# Fitting a nanobody to a DUF6884 domain-containing protein

The nanobody covers a surface of its target, a DUF6884 domain-containing protein, where loops rich in tyrosine and glutamate lie beside a largely acidic helical face.

Target sequence: MKIYITHCSAQKNDLVKGSAVPPDVLYTSSKIQGFINNCKKLNVEWAIFSDLYGVIFSYEQIEWYDKHPNKVTETEYQQLLSEFDEKLRNYSEIWFYHHPKYFHKIYKRILDETTLKNKLHTFTHIYEIT

Starting nanobody: DVQLQASGGGSVQAGGSLRLSCVASQNISRNNPMGWYRQVPGSQRERVALIAGISAIYAGSVEGRFTISRDNAKNSIYLQMNNLKPEDSAVYYCRASGRETYWGQGTQVTVSS

The predicted pose of the binder on its target:
């Protein structure tokens, strides 16, 4: 079983403040929507990695938030890493999007420090999703 | 199904403190965001605090005065409310999210001047 993951973005749907909604309703950037739509078209599992929530599966409901990745503390990072490993341990393949121009150091640290590294792959284009 | 039981409300004079508790009927994983909301009659519920794992965010009106915390061993979250003001008077509700959203029953907080 494989899963495709991209990191979150700052662009969120302000109309859903006060509600818990799925990540495809919450995140509004064209890159995230393109990723999600491609995964849905191909019927593959996907998730969003959030600086606050960690791994958000497509079926989870989460609330609007404002958290910059530069504001992630070391203690918060360790929790994000622990949760990453816990939530994803049952997948045989984990595909994490690596943005060609920008990739925040916290995402790079996750990829370098995860205990799931032997199952971890990166991709740079949504067309690599199969 | 998760059932949430909120408690700890009451009456206090301005400047006082209260601690709210919310106990879940089932084990809530550390991945389930939980939070506190409040509502004054005739207004929409507003989020006061949210906790995801160990990370917490607060409404601007309560930042520095309120602290949300989680005790996973007790399936509970707490809201420590310090330096209470009359405008903090409301019914307080706890919430958990994930596959489904669950609300607790409200607990009344009344702050007199």
């Amino acid at each position: 079983m494989k899963i495709y993951i991209t990191h979150c973005s700052a662009q969120k749907n302000d109309l859903v403040k006060g509600s818990a909604v799925p990540p495809d309703v919450l995140y509004t950037s064209s890159k995230i929507q393109g990723f999600i739509n491609n995964c849905k078209k191909l019927n593959v599992e996907w998730a969003i990695f959030s600086d606050l929530y960690g791994v958000i599966f497509s079926y989870e409901q989460i609330e609007w938030y404002d958290k910059h990745p530069n504001k992630v503390t070391e203690t918060e990072y360790q929790q994000l890493l622990s949760e990453f490993d816990e939530k994803l341990r049952n997948y045989s393949e984990i595909w994490f999007y690596h943005h060609p121009k920008y990739f925040h150091k916290i995402y790079k640290r996750i990829l370098d420090e995860t205990t799931l590294k032997n199952k971890l792959h990166t991709f740079t284009h949504i067309y690599e999703i199969t | 199904d998760v059932q949430l039981q909120a408690s700890g409300g009451g009456s206090v004079q301005a400047g006082g403190s209260l601690r709210l508790s919310c106990v879940a009927s089932q084990n809530i994983s550390r991945n389930n965001p939980m939070g506190w909301y409040r509502q004054v009659p005739g207004s929409q519920r507003e989020r006061v605090a949210l906790i995801a794992g160990i990370s917490a965010i607060y409404a601007g009106s309560v930042e520095g005065r309120f602290t949300i915390s989680r005790d996973n061993a007790k399936n509970s979250i707490y809201l420590q409310m310090n330096n209470l003001k009359p405008e903090d008077s409301a019914v307080y509700y706890c919430r958990a999210s994930g596959r489904e959203t669950y609300w607790g029953q409200g607990t009344q907080v009344t702050v007199s001047s």

All structures and outcomes here are computed predictions, not measurements. Numbering runs sequentially along each chain and follows no antibody scheme.

At the start, the binder's CDR1 and CDR2 loops span the target's helix and nearby Tyr53. CDR3 lies along target Tyr59 and Gln61, while binder Tyr37, Arg47 and Arg95 gather around target Glu63. Each step changes the binder, beginning from the running best.

## Step 1: Ser97 to Gln

Is the Ser97 to Gln variant predicted to bind more strongly or weakly than the running best?

Result: Far more weakly. In CDR3, Ser97 hydrogen-bonds to the backbone of target Gln61. With glutamine, no reliable binding arrangement emerges, perhaps because it is too long for such a close contact. Serine stays.

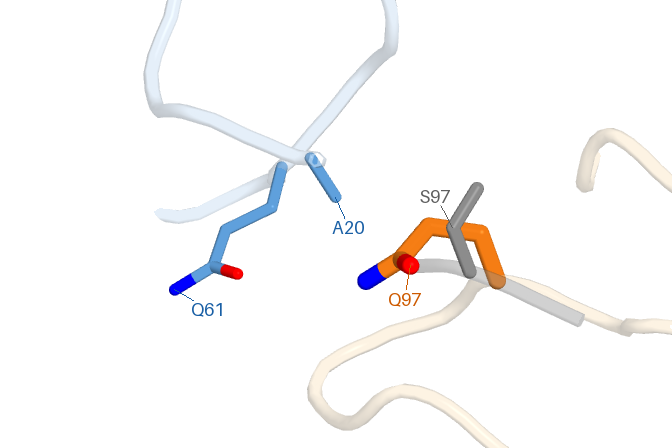
Ser97 to Gln beside target Ala20 and Gln61, with the old side chain gray, the new one orange and target residues blue. Only one of the repeated predictions is pictured each time, with dashes for its possible hydrogen bonds; only those that persist from model to model count as bonds in the text.

## Step 2: Ala52 to Leu

Is predicted binding worse or better with Ala52 to Leu?

Result: Much worse. Binder Ala52, in CDR2, nestles against target Leu52 and Tyr53. The variant cannot be placed with confidence, suggesting little room for a larger side chain. Alanine stays.

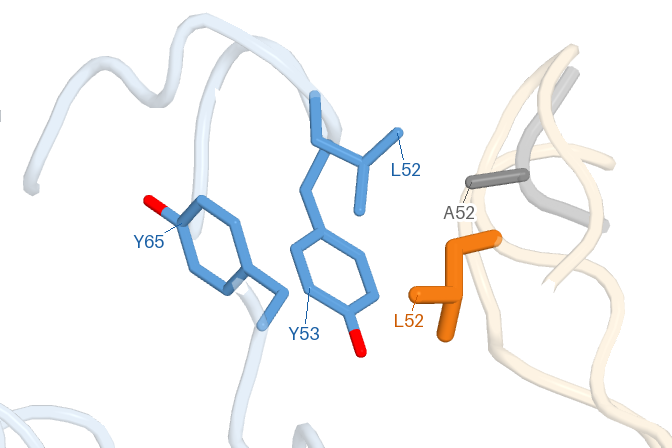
Binder Ala52 to Leu beside target Leu52, Tyr53 and Tyr65.

## Step 3: Arg30 to Ser and Gly53 to Arg

Do Arg30 to Ser and Gly53 to Arg improve the modelled fit?

Result: Yes, predicted binding improves. CDR1 position 30 gives up its salt bridge to target Glu86, and Arg53 in CDR2 takes it over. Where glycine only grazed target Gln79, arginine hydrogen-bonds to Gln79 and Ser82 and lies against Gln79 and Glu83. The positive charge seems better placed for this acidic helix, though neither change is tested alone. Both carry forward.

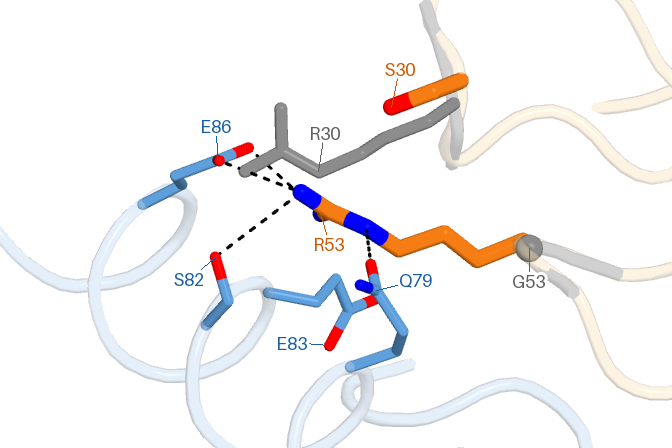
Arg30 to Ser and Gly53 to Arg with target Gln79, Ser82, Glu83 and Glu86.

## Step 4: Asn31 to Phe and Thr101 to Ser

Do Asn31 to Phe and Thr101 to Ser make a stronger or weaker predicted binder?

Result: Stronger. Yet CDR1 position 31 stops resting on target Glu83 and Lys87, and CDR3 position 101 loses its hydrogen bond to target Gln61. Binder Leu50 also leaves target Tyr53, and binder Arg53 loses its hydrogen bonds to Gln79 and Ser82 on the target helix.

In return, binder Asn32 hydrogen-bonds to the backbone of target Tyr53, and binder Pro33 settles against target Ile62 and Glu63. A reseated CDR1 may explain the gain, which cannot be assigned to either change. Both are kept.

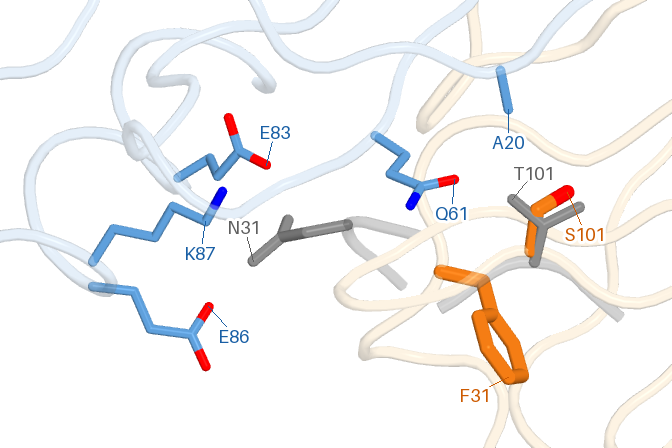
Asn31 to Phe and Thr101 to Ser with target Ala20, Gln61, Glu83, Glu86 and Lys87.

## Step 5: Leu50 to Met and Gly98 to Leu

Is computed binding worse or better with Leu50 to Met and Gly98 to Leu?

Result: Far worse. In CDR2, Leu50 rests on target Glu63, whereas methionine only skims that area. In CDR3, position 98 loses its backbone hydrogen bond with target Gln61. Packing shifts elsewhere too, with binder Pro33 leaving target Ile62 and binder Ile57 reaching target Tyr65. Either change could be responsible, and both are dropped.

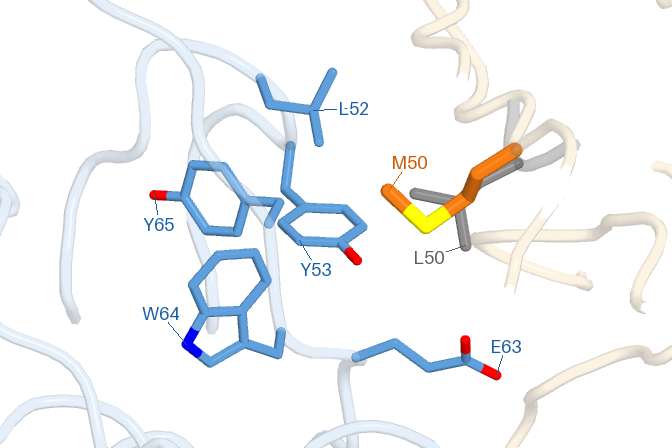
Leu50 to Met among target Leu52, Tyr53, Glu63, Trp64 and Tyr65.

## Step 6: Ser97 to Asn

Does Ser97 to Asn improve complementarity with the target?

Result: No, predicted binding is about unchanged. Binder Ser97 now makes only glancing contact, while asparagine leans on target Gln61 and hydrogen-bonds to Glu63. Being shorter than glutamine, it may fit, with the cost of shedding water offsetting its new bond. Serine stays.

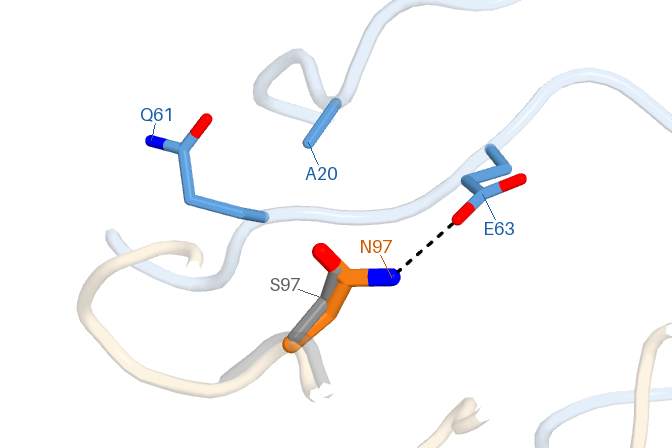
Ser97 to Asn near target Ala20, Gln61 and Glu63.

## Step 7: Ser101 to Leu

Is the Ser101 to Leu variant expected to be a stronger or weaker binder?

Result: Much weaker. Binder Ser101 just brushes target Ala20 and Gln61, and leucine yields no dependable model of the complex. Since serine and threonine are both accommodated, this position may need something small or polar. The change is dropped.

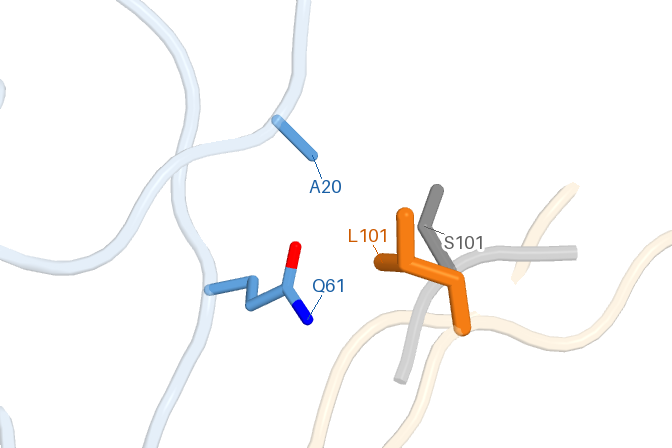
Ser101 to Leu near target Ala20 and Gln61.

## Step 8: Ile54 to Thr

Is predicted binding worse or better with Ile54 to Thr?

Result: Worse. Ile54 in CDR2 lies across Thr75, Glu76 and Gln79 of the target helix. Threonine touches target Gln79 and Leu80 and hydrogen-bonds to the backbone of target Leu52. However, binder Ser55 loses its hydrogen bond to target Glu76, and binder Arg53 lifts off target Gln79. Isoleucine's nonpolar bulk may keep its neighbors in position, and it stays.

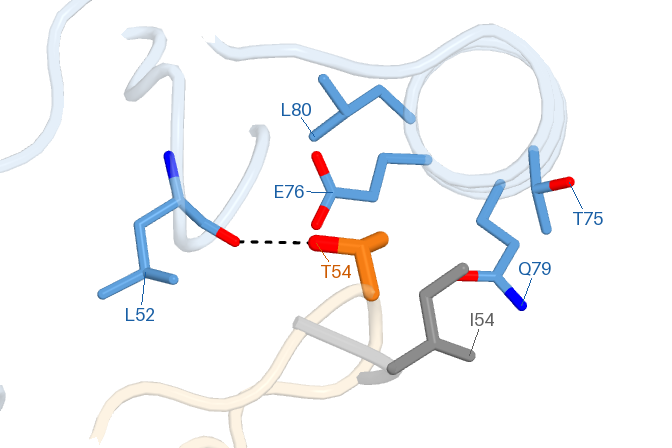
Ile54 to Thr with target Leu52, Thr75, Glu76, Gln79 and Leu80.

## Step 9: Leu50 to Tyr

Does Leu50 to Tyr improve the modelled fit?

Result: No, predicted binding worsens sharply. Binder Leu50 sits against target Glu63, and with tyrosine the binder's placement becomes uncertain. The rigid ring probably crowds this part of the interface. Leucine stays.

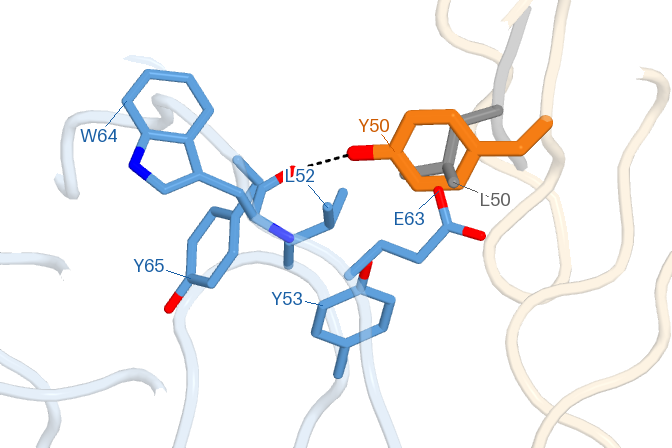
Leu50 to Tyr among target Leu52, Tyr53, Glu63, Trp64 and Tyr65.

## Step 10: Gly98 to Trp

Is the Gly98 to Trp variant a stronger or weaker predicted binder than the running best?

Result: Neither, it is about on par. Tryptophan preserves the backbone hydrogen bond with target Gln61 and adds contact with Glu60, while binder Ile57 reaches target Tyr65. The backbone pairing appears to matter more than side-chain size. Glycine stays.

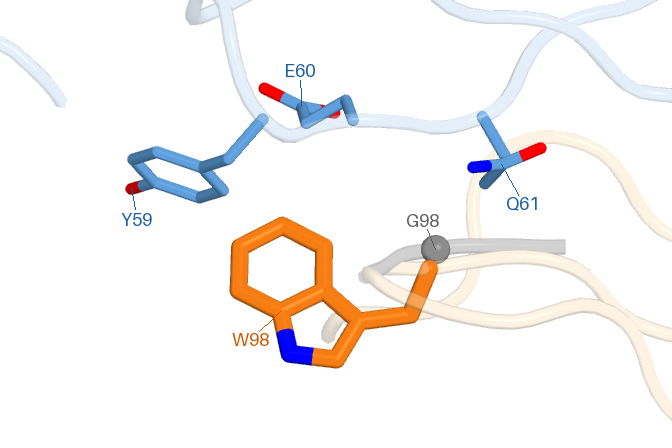
Gly98 to Trp beside target Tyr59, Glu60 and Gln61.

## Step 11: Arg95 to Gln

Is computed binding worse or better with Arg95 to Gln?

Result: Far worse. Arg95 in CDR3 forms a salt bridge with target Glu63, hydrogen-bonds to the backbone of Gly18 and rests on Ala20. The variant has no trustworthy binding arrangement, plausibly because glutamine lacks both the charge and the reach. Arginine stays.

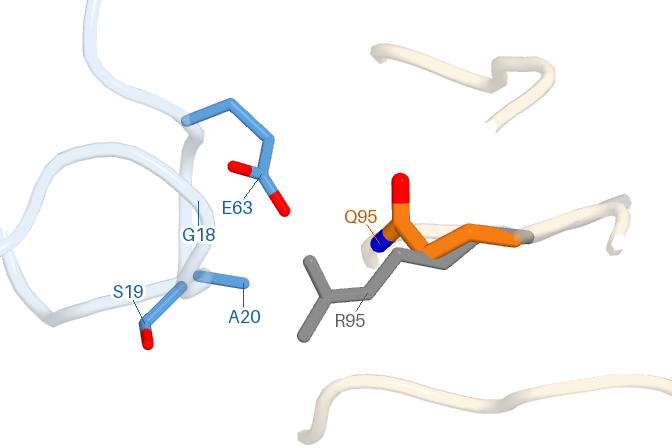
Arg95 to Gln with target Gly18, Ser19, Ala20 and Glu63.

## Step 12: Pro33 to Val and Ser97 to Arg

Do Pro33 to Val and Ser97 to Arg improve complementarity?

Result: No, predicted binding falls steeply. Pro33 in CDR1 contacts target Tyr53, Ile62 and Glu63, while binder Ser97 only grazes the target. The variant cannot be reliably positioned. Crowding by a long side chain at 97 would agree with step 1, but valine may contribute. Neither is kept.

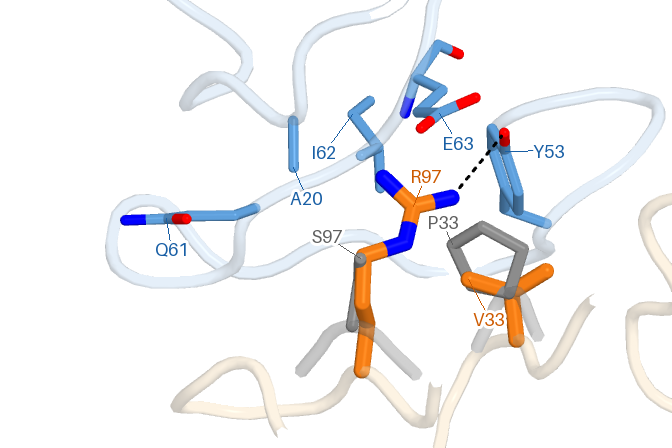
Pro33 to Val and Ser97 to Arg with target Ala20, Tyr53, Gln61, Ile62 and Glu63.

## Step 13: Pro33 to Tyr

Is the Pro33 to Tyr variant expected to be a stronger or weaker binder?

Result: Stronger. Tyrosine retains proline's packing against target Tyr53, Ile62 and Glu63 and adds a hydrogen bond to Glu63. Binder Asn32 trades its bond to the backbone of target Tyr53 for one to Glu60, and settles against Glu60 and Ile62. A close approach of like charges, binder Arg53 and target Lys87, also disappears. A ring bearing a hydroxyl seems to suit this partly nonpolar, partly acidic patch. Tyrosine carries forward.

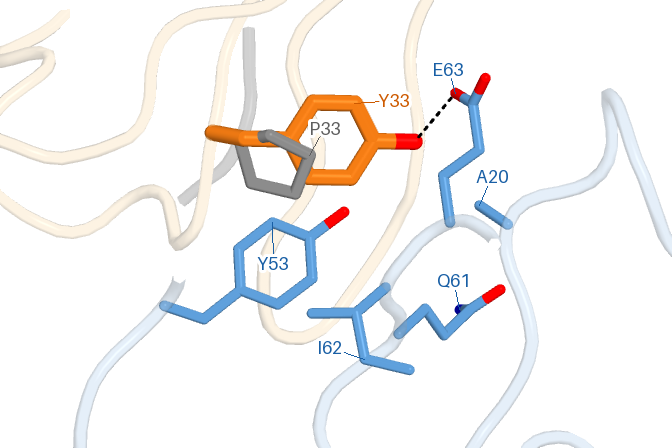
Pro33 to Tyr with target Ala20, Tyr53, Gln61, Ile62 and Glu63.

## Step 14: Asn32 to Ile

Is predicted binding worse or better with Asn32 to Ile?

Result: Neither, it is about unchanged. This CDR1 position loses its hydrogen bond to target Glu60 but extends its packing from Glu60 and Ile62 to target Tyr53 and Ile56. Binder Ala52 slips off target Leu52. The gains and losses may cancel, and asparagine stays.

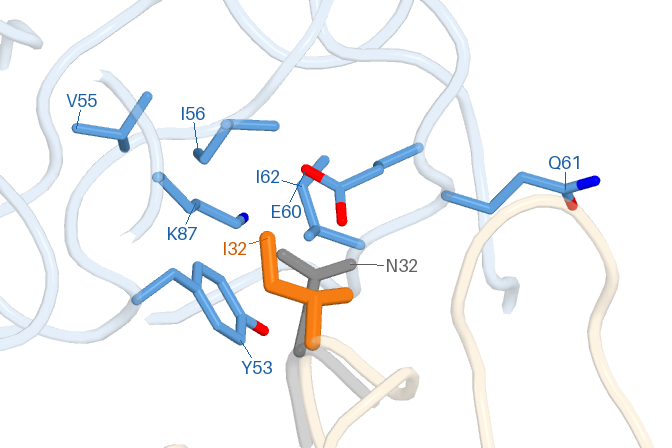
Asn32 to Ile among target residues including Tyr53, Ile56, Glu60 and Ile62.

## Step 15: Tyr33 to Trp and Glu100 to Val

Do Tyr33 to Trp and Glu100 to Val improve the modelled fit?

Result: No, predicted binding worsens. Tryptophan covers the same patch as tyrosine but hydrogen-bonds to the backbone of target Gln61 instead of to Glu63. Binder Leu50 leaves target Glu63, and binder Arg99 loses its backbone hydrogen bond to target Gln61. CDR3 position 100 hardly meets the target either way. The larger ring may displace its neighbors, but its effect is not isolated. Both changes are dropped.

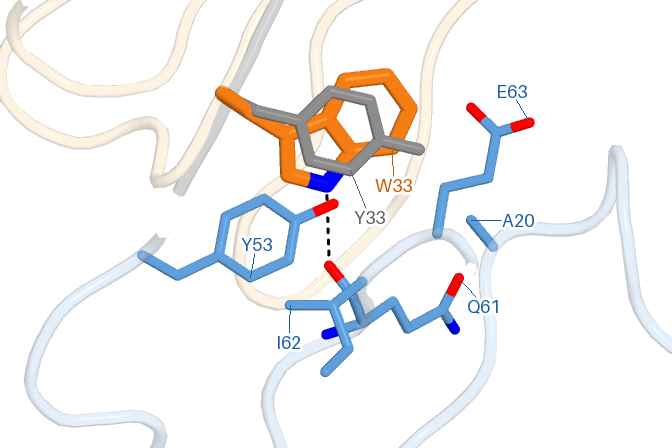
Tyr33 to Trp with target Ala20, Tyr53, Gln61, Ile62 and Glu63.

## Step 16: Arg95 to Thr

Does Arg95 to Thr make a stronger or weaker predicted binder?

Result: Weaker. Threonine loses the salt bridge to target Glu63 and the hydrogen bond to Gly18. Binder Tyr37 gains contact with target Gly18, and binder Asn32 switches from target Glu60 to Lys87. As with glutamine, a shorter, neutral residue seems a poor substitute. Arginine stays.

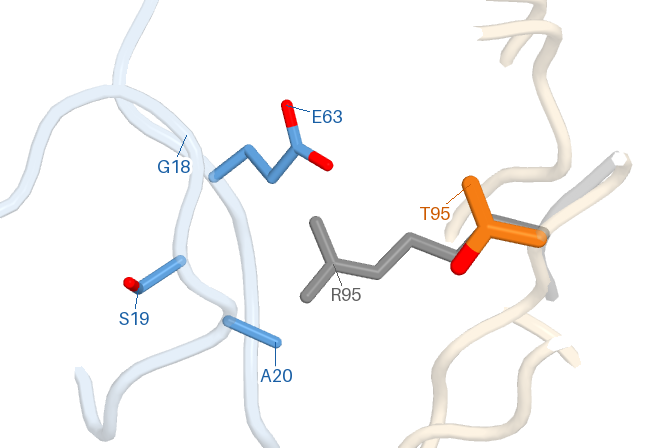
Arg95 to Thr with target Gly18, Ser19, Ala20 and Glu63.

## Step 17: Gly98 to Tyr and Arg99 to Tyr

Is computed binding worse or better with Gly98 to Tyr and Arg99 to Tyr?

Result: Much worse. Both CDR3 positions keep their backbone hydrogen bonds to target Gln61. Position 99 still meets target Tyr59, and 98 gains contact with Tyr59 and Glu60. Binder Asn32 trades its packing for a bond to the backbone of target Gln61, and binder Arg53 leaves target Gln79. These shifts do not readily explain so large a drop, though losing positive charge near an acidic surface may contribute. Neither change is kept.

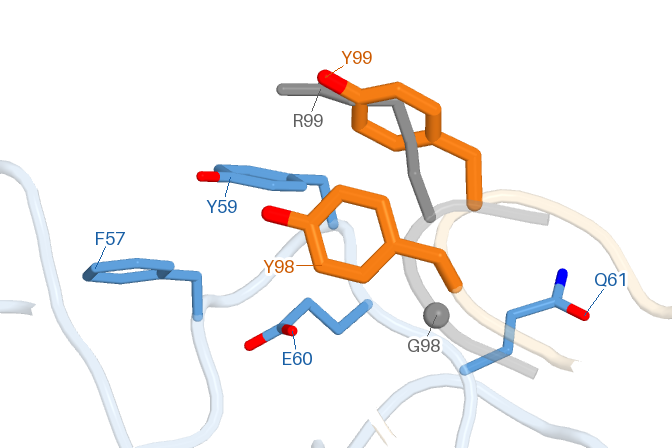
Gly98 to Tyr and Arg99 to Tyr with target Phe57, Tyr59, Glu60 and Gln61.

## What this target wants from a binder

The overall best design comes from step 13 and is predicted to bind far better than the start. It combines Arg30 to Ser, Asn31 to Phe, Pro33 to Tyr, Gly53 to Arg and Thr101 to Ser.

Final nanobody: DVQLQASGGGSVQAGGSLRLSCVASQNISSFNYMGWYRQVPGSQRERVALIARISAIYAGSVEGRFTISRDNAKNSIYLQMNNLKPEDSAVYYCRASGRESYWGQGTQVTVSS

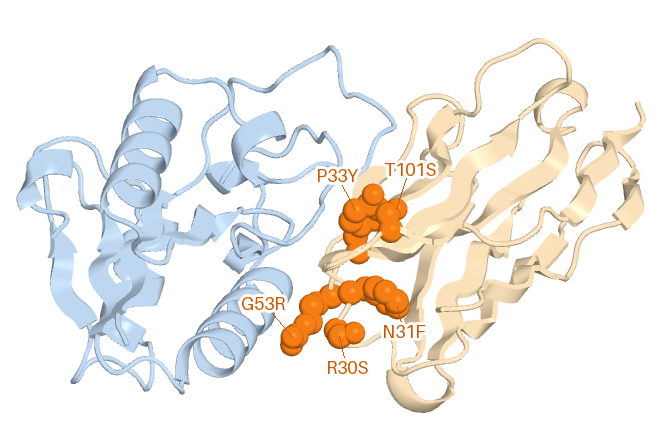
The final complex, with the target pale blue, the binder pale orange and side chains that differ from the start as orange spheres.

The predictions favor surrounding target Glu63 with positive charge from binder Arg47 and Arg95, hydrogen bonds from Tyr33 and Tyr37, and packing from Leu50. Against the target helix, they favor a binder with arginine at 53, nonpolar isoleucine at 54 and hydrogen-bonding serine at 55. Small binder Ala52 fits against target Leu52 and Tyr53, while binder positions 97 to 99 hold target Gln61 through hydrogen bonds involving the backbone.

Binder position 32 accepts asparagine or isoleucine, and 98 accepts glycine or tryptophan. The predictions argue against removing Arg95, swapping Ile54 for a smaller polar residue, or introducing bulk at 52 or 101, a ring at 50 or a long side chain at 97. They also disfavor tyrosines at 98 and 99 together, despite the extra local contact.